A binder for this site on peptidyl-prolyl cis-trans isomerase has three kinds of chemistry to satisfy at once. A strand offers backbone hydrogen bonds, a neighboring helix presents greasy side chains, and a loop mixes exposed backbone with an aromatic ring. Here a nanobody takes on the job. All the structures and binding outcomes that follow come from prediction, and none has been measured.

The target: MEITQTTIEVIKPGDGVNFPSAGDIVTLHYIGTLTDGKVFDSTRDRNSPLTMRIGVGQVIIGLDNAILLMSLGARCRLEIPAHDAYGSRGAGTAIPPNAALIYDVELLGIKQ

The starting nanobody: QVQLVESGGGSVQAGGSLRLSCAASGSISSISAMAWFRQAPGKGREGVAVIGGAVILGDAVKGRFTISQDNAKNTLYLQMNSLKPEDTAMYYCAARDRGGRRGRFLSSDIYDYWGQGTQVTVSS

Residues are numbered sequentially along each chain, without an antibody scheme. The binder's CDR2 loop pairs with the target's backbone at Thr6 and Ile8 and leans on the helix at Ala66 and Leu69. Its CDR3 loop reaches target Gly14, Gly16 and Phe19, while its framework Lys62 forms a salt bridge with target Glu9. Each trial changes the best binder so far, called the reference, and is judged against it.

Trial 1 changes Gly103, which grazes target Gly16 and Phe19, to Asn. The binder is predicted to be far looser than the reference. No reliable pose emerges, perhaps because this bend in CDR3 needs glycine's small size or backbone freedom.

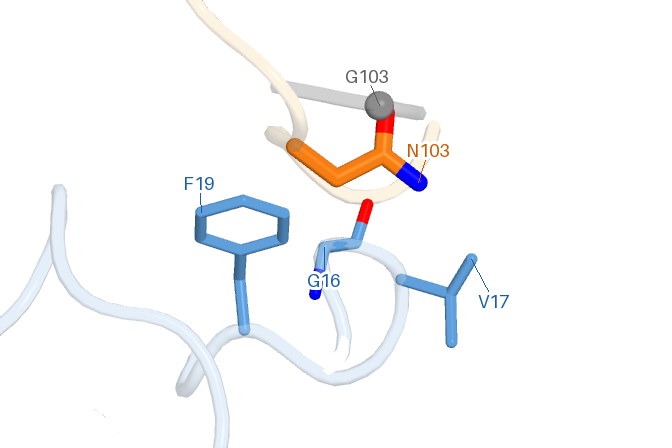
Gly103 to Asn, overlaid on the reference pose near target Gly16, Val17 and Phe19, with the old residue gray, the new one orange and the target blue. Only one of the repeated predictions is pictured each time, with dashes for its possible hydrogen bonds; the text goes by what most predictions agree on, which may be fewer bonds.

Trial 2 changes Ile56, nestled against target Ile8 and Leu69, to Phe. Against the reference, it loses heavily on predicted binding. The model cannot place the binder with confidence, which suggests that a flat ring fits poorly between these two aliphatic side chains.

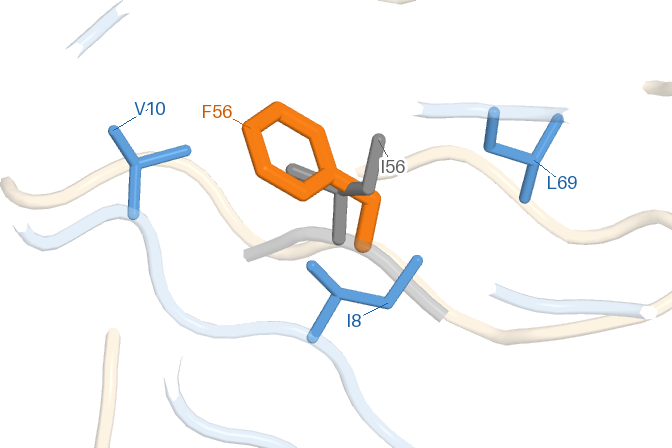
Ile56 to Phe, with target Ile8, Val10 and Leu69.

Trial 3 pairs Leu57 to Gly with Arg102 to Phe. The leucine brushes target Ile8, and the arginine brushes target Val17 and Phe19. According to the prediction, the binder becomes much worse at holding the target. It has no dependable pose, and either change could be responsible.

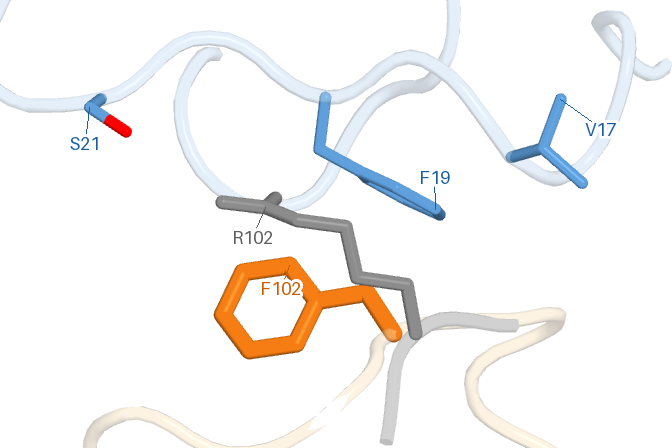
Arg102 to Phe, overlaid on the reference pose near target Val17, Phe19 and Ser21.

Trial 4 combines Gly52 to Tyr and Gly103 to Ala. The first glycine skims target Leu69, the second target Gly16 and Phe19. The modelled complex weakens. Tyr52 now rests on Leu69 and Ala103 keeps the same faint contacts, but binder Gly53 loses its backbone hydrogen bond to target Asn65. The added bulk may shift either loop.

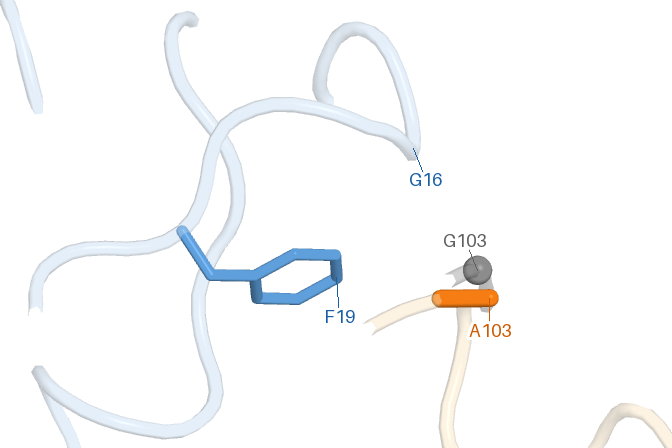
Gly103 to Ala, with target Gly16 and Phe19.

Trial 5 changes Ala54 to Arg and Ile56 to Thr. The alanine sits against target Thr6, Ile8 and Ala66, the isoleucine against target Ile8 and Leu69. Per the model, affinity probably falls sharply. No convincing complex forms. Arginine may crowd a small space, while threonine offers less nonpolar surface.

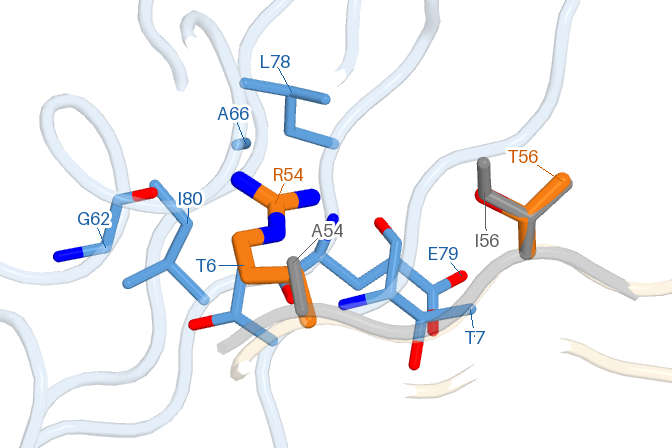
Ala54 to Arg and Ile56 to Thr, overlaid on the reference pose near target Thr6, Thr7, Gly62 and Ala66.

Trial 6 changes both Val55 and Ile56 to Gly. Besides the isoleucine's hold on target Ile8 and Leu69, this involves the valine's packing on target Gln5 and Thr7 and its backbone pairing with Thr6 and Ile8. Predicted binding is far looser. The pose becomes uncertain, plausibly because two glycines remove packing and make the paired segment floppy.

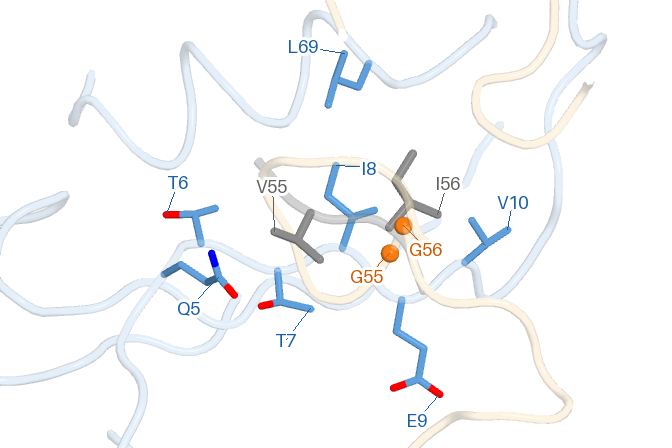
Val55 and Ile56 to Gly, overlaid on the reference pose near target Gln5 through Val10 and Leu69.

Trial 7 changes Gly52, just within reach of target Leu69, to Ile. It loses to the reference by a wide margin in computed binding. With no trustworthy pose to inspect, one guess is that branching so close to the backbone distorts CDR2.

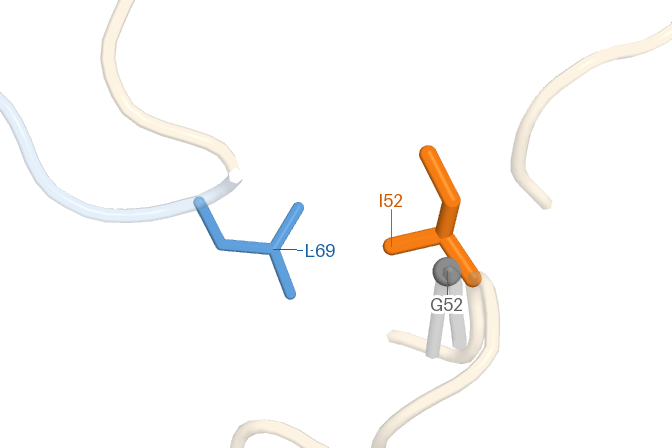
Gly52 to Ile, with target Leu69.

Trial 8 changes Leu57, in light contact with target Ile8, to Arg. The prediction leaves the binder about as good at holding the target, so the reference stays. Arg57 only grazes target Thr7 and Ile8, and its charge can probably remain in water.

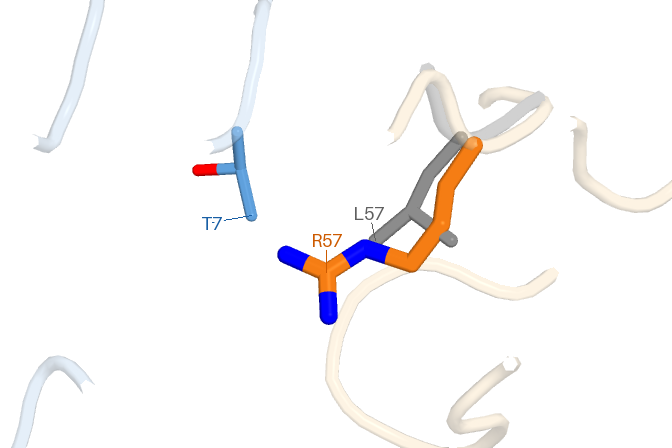
Leu57 to Arg, with target Thr7.

Trial 9 changes the same Leu57, beside target Ile8, to Pro. The modelled complex strengthens, and this design becomes the reference. Pro57 still only brushes Ile8, so its contacts do not explain the gain. Proline restricts the backbone and may steady the neighboring residues that grip the target.

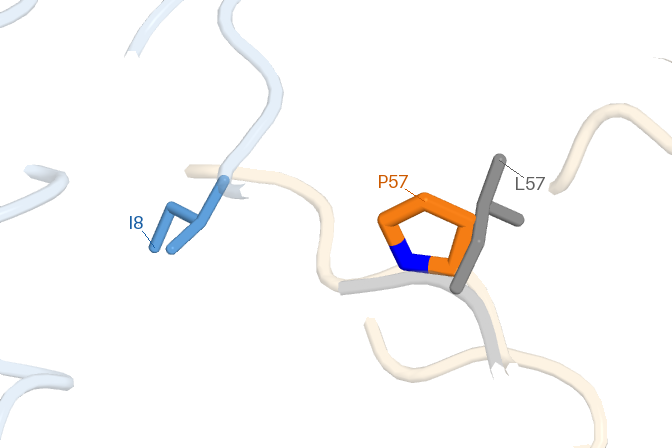
Leu57 to Pro, with target Ile8.

Trial 10 pairs Ile56 to Ala with Gly103 to Val. The isoleucine lies on target Ile8 and Leu69, and in this reference the glycine shares a backbone hydrogen bond with target Gly16. Per the model, affinity probably drops steeply. No clear pose remains, which could reflect lost packing in CDR2, strain in CDR3, or both.

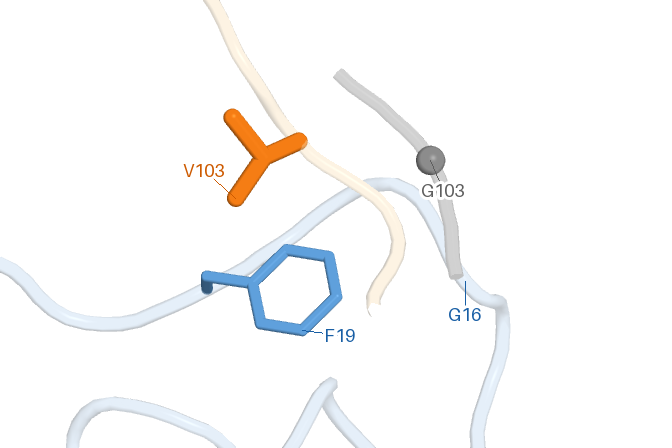
Gly103 to Val, overlaid on the reference pose near target Gly16 and Phe19.

Trial 11 changes Arg104 to Asn. The arginine hydrogen bonds to the backbone of target Gly14 and lies across Gly16. The binder is predicted to be looser than the reference. Asn104 keeps only a glancing contact with Gly16, and binder Lys62 stops packing against target Glu9. Asparagine is probably too short to reach Gly14.

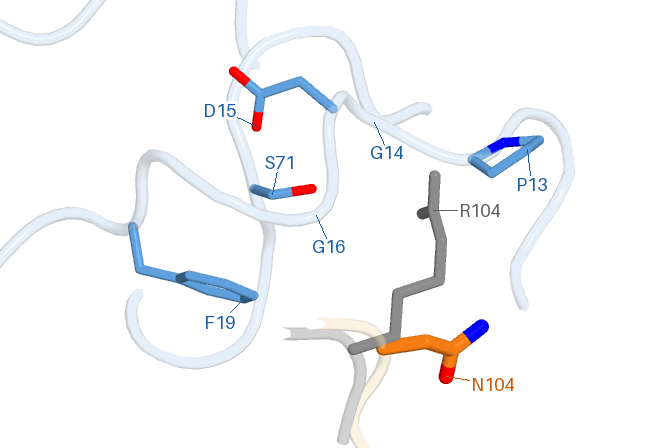
Arg104 to Asn, with target Pro13 through Gly16, Phe19 and Ser71.

Trial 12 changes Ala54, now tucked among target Thr6, Ile8, Asn65 and Ala66, to Gly. Against the reference, it loses badly on predicted binding. The binder finds no assured position, suggesting that one methyl group matters for filling this hollow or keeping the loop in shape.

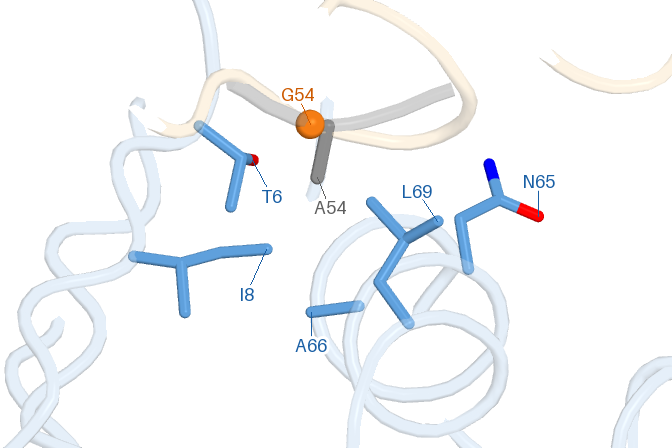
Ala54 to Gly, with target Thr6, Ile8, Asn65, Ala66 and Leu69.

Trial 13 changes both Gly52 and Ala54 to Leu. The glycine skims target Leu69, and the alanine fills the hollow by target Ile8 and Ala66. According to the prediction, the binder holds on far less well. There is no reliable pose. The hollow may be too small for leucine, though position 52 could also be at fault.

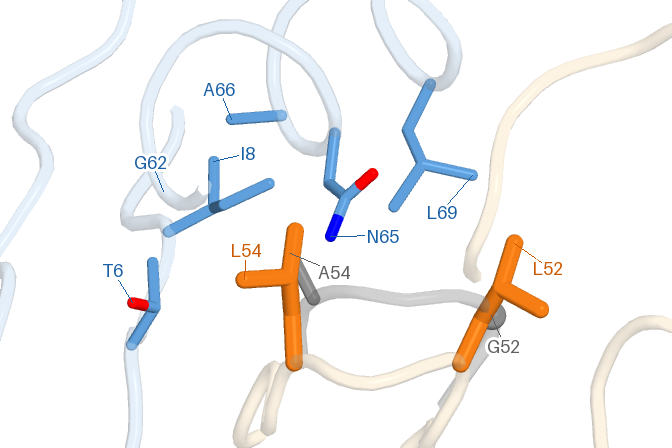
Gly52 and Ala54 to Leu, with target Thr6, Ile8, Asn65, Ala66 and Leu69.

Trial 14 combines Gly52 to Asn and Phe105 to Tyr. The glycine scarcely meets target Leu69, while the phenylalanine presses on target Phe19 and Leu69. The computed complex strengthens, and both changes join Pro57 in the reference. Asn52 packs against Leu69, and Tyr105 keeps both ring contacts. Binder Arg102 gains a hydrogen bond to the backbone of Phe19, while binder Gly53 loses its bond to target Asn65. The new contacts may outweigh that loss, but neither change can take the credit alone.

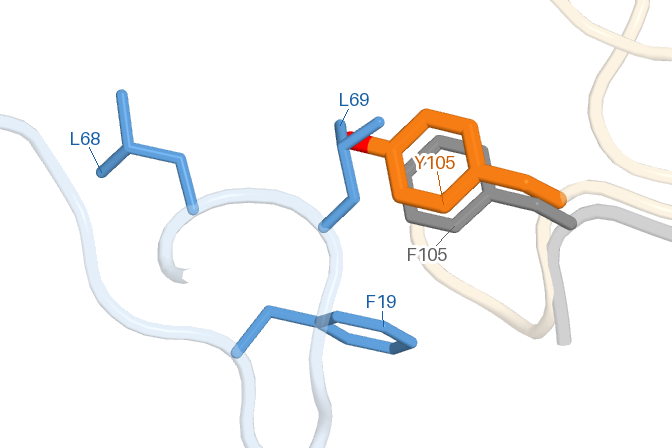
Phe105 to Tyr, with target Phe19, Leu68 and Leu69.

Trial 15 changes Gly53, now only brushing target Asn65, to Ser. The binder is expected to be much looser than the reference. Its placement becomes uncertain, perhaps because the turn needs a backbone shape that glycine adopts most easily.

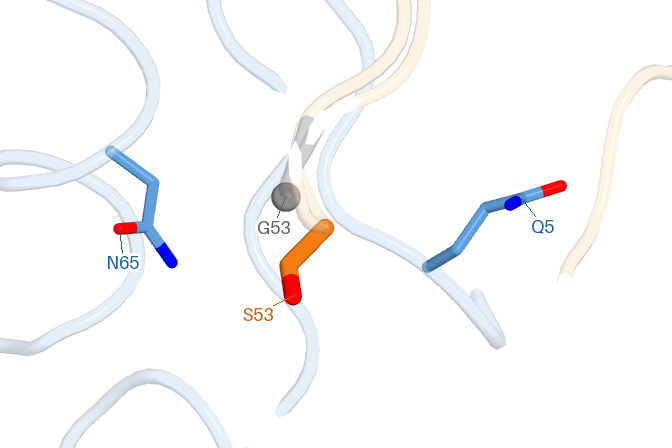
Gly53 to Ser, with target Gln5 and Asn65.

Trial 16 changes both Ala54 and Arg104 to Ser. The alanine contacts target Thr6, Ile8, Asn65 and Ala66, and the arginine holds target Gly14 and Gly16. The pair loses heavily on modelled binding. No credible pose appears. A hydroxyl may be costly to bury at 54, and serine probably lacks the reach at 104.

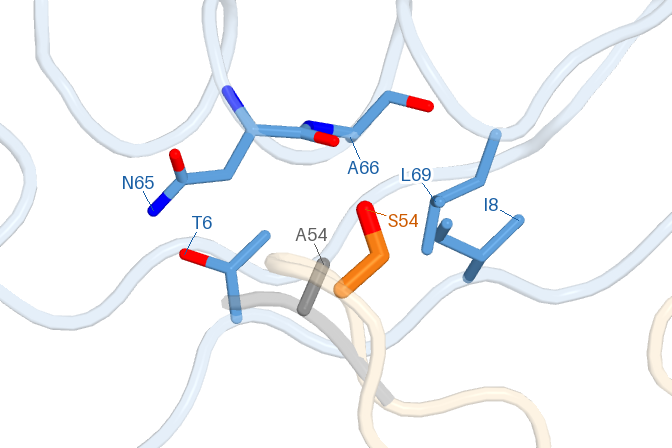
Ala54 to Ser, overlaid on the reference pose near target Thr6, Ile8, Asn65, Ala66 and Leu69.

Trial 17 changes Gly53, at the edge of target Asn65, to Phe. The prediction makes the binder far worse at holding the target. Phe53 packs against target Thr6, Asn65, Ala66 and Leu69, and binder Arg102 against target Phe19. However, binder Asn52 loses its packing on Leu69, and binder Ala54 its packing on Asn65 and Ala66. The ring seems to gain its contacts by displacing its neighbors from the helix.

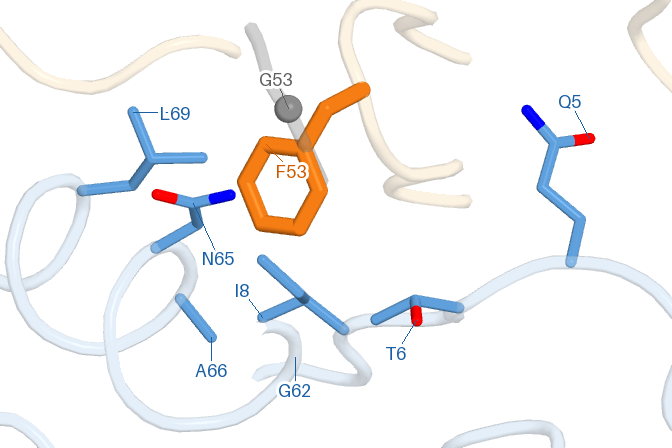
Gly53 to Phe, with target Thr6, Ile8, Asn65, Ala66 and Leu69.

Trial 18 pairs Gly53 to Ile with Ile56 to Phe. The glycine grazes target Asn65, and the isoleucine rests on target Ile8 and Leu69. The modelled complex weakens greatly. It has no settled pose, consistent with the earlier single changes at both positions.

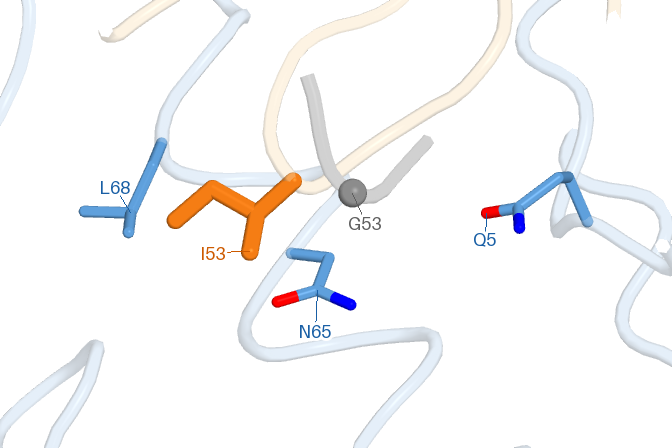
Gly53 to Ile, overlaid on the reference pose near target Gln5, Asn65 and Leu68.

Trial 19 changes Arg102 to Lys and Tyr105 to Phe. The arginine hydrogen bonds to the backbone of target Phe19, and the tyrosine lies on target Phe19 and Leu69. Per the model, affinity is probably about the same, and the reference stays. Lys102 loses the bond and just reaches target Val17, while Phe105 keeps both contacts. Neither that bond nor the tyrosine hydroxyl appears essential.

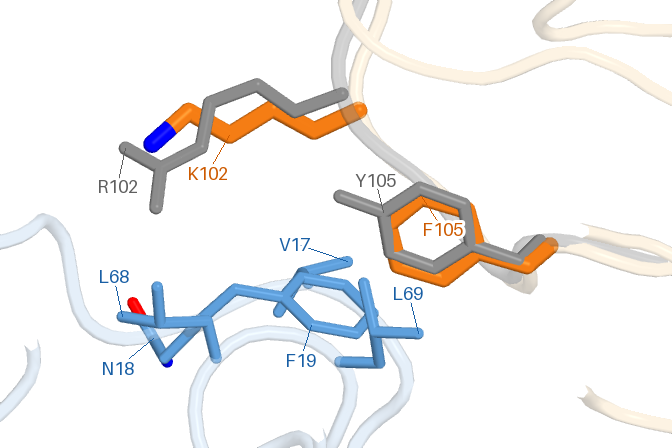
Arg102 to Lys and Tyr105 to Phe, with target Val17, Asn18, Phe19, Leu68 and Leu69.

The best design overall comes from trial 14 and carries Gly52 to Asn, Leu57 to Pro and Phe105 to Tyr. It is predicted to bind far better than the start, with a confidently modelled interface.

Its sequence: QVQLVESGGGSVQAGGSLRLSCAASGSISSISAMAWFRQAPGKGREGVAVINGAVIPGDAVKGRFTISQDNAKNTLYLQMNSLKPEDTAMYYCAARDRGGRRGRYLSSDIYDYWGQGTQVTVSS

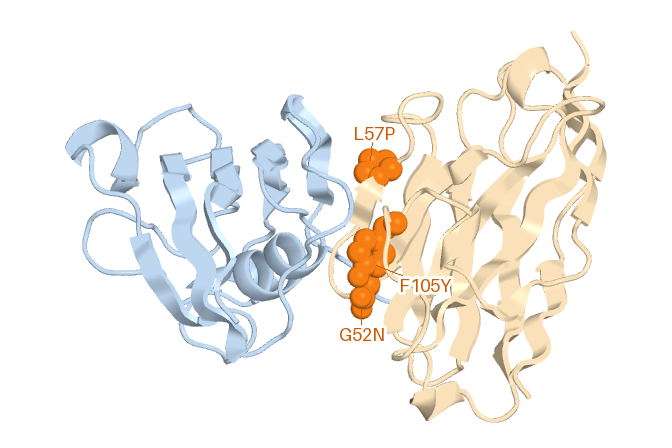
The whole final complex, with the target pale blue, the binder pale orange and the side chains that differ from the start as orange spheres.

The predictions favor a compact CDR2 fitted closely to the target's strand and helix. On the binder, that means glycine at 53, alanine in the hollow at 54, Val55 paired with the target's backbone, and isoleucine at 56 against target Ile8 and Leu69. Proline helps at 57 despite making little contact. Asparagine at 52 is favored alongside Tyr105, whereas isoleucine there is strongly disfavored.

In CDR3, they favor glycine at 103, a long hydrogen bond donor such as arginine at 104 to reach target Gly14, and an aromatic ring at 105 over target Phe19 and Leu69. Binder Lys62 keeps its salt bridge to target Glu9, though no trial tests it. The changes to avoid are added bulk at 53, 54 or 103, a ring at 56, and shorter side chains at 54, 56 or 104.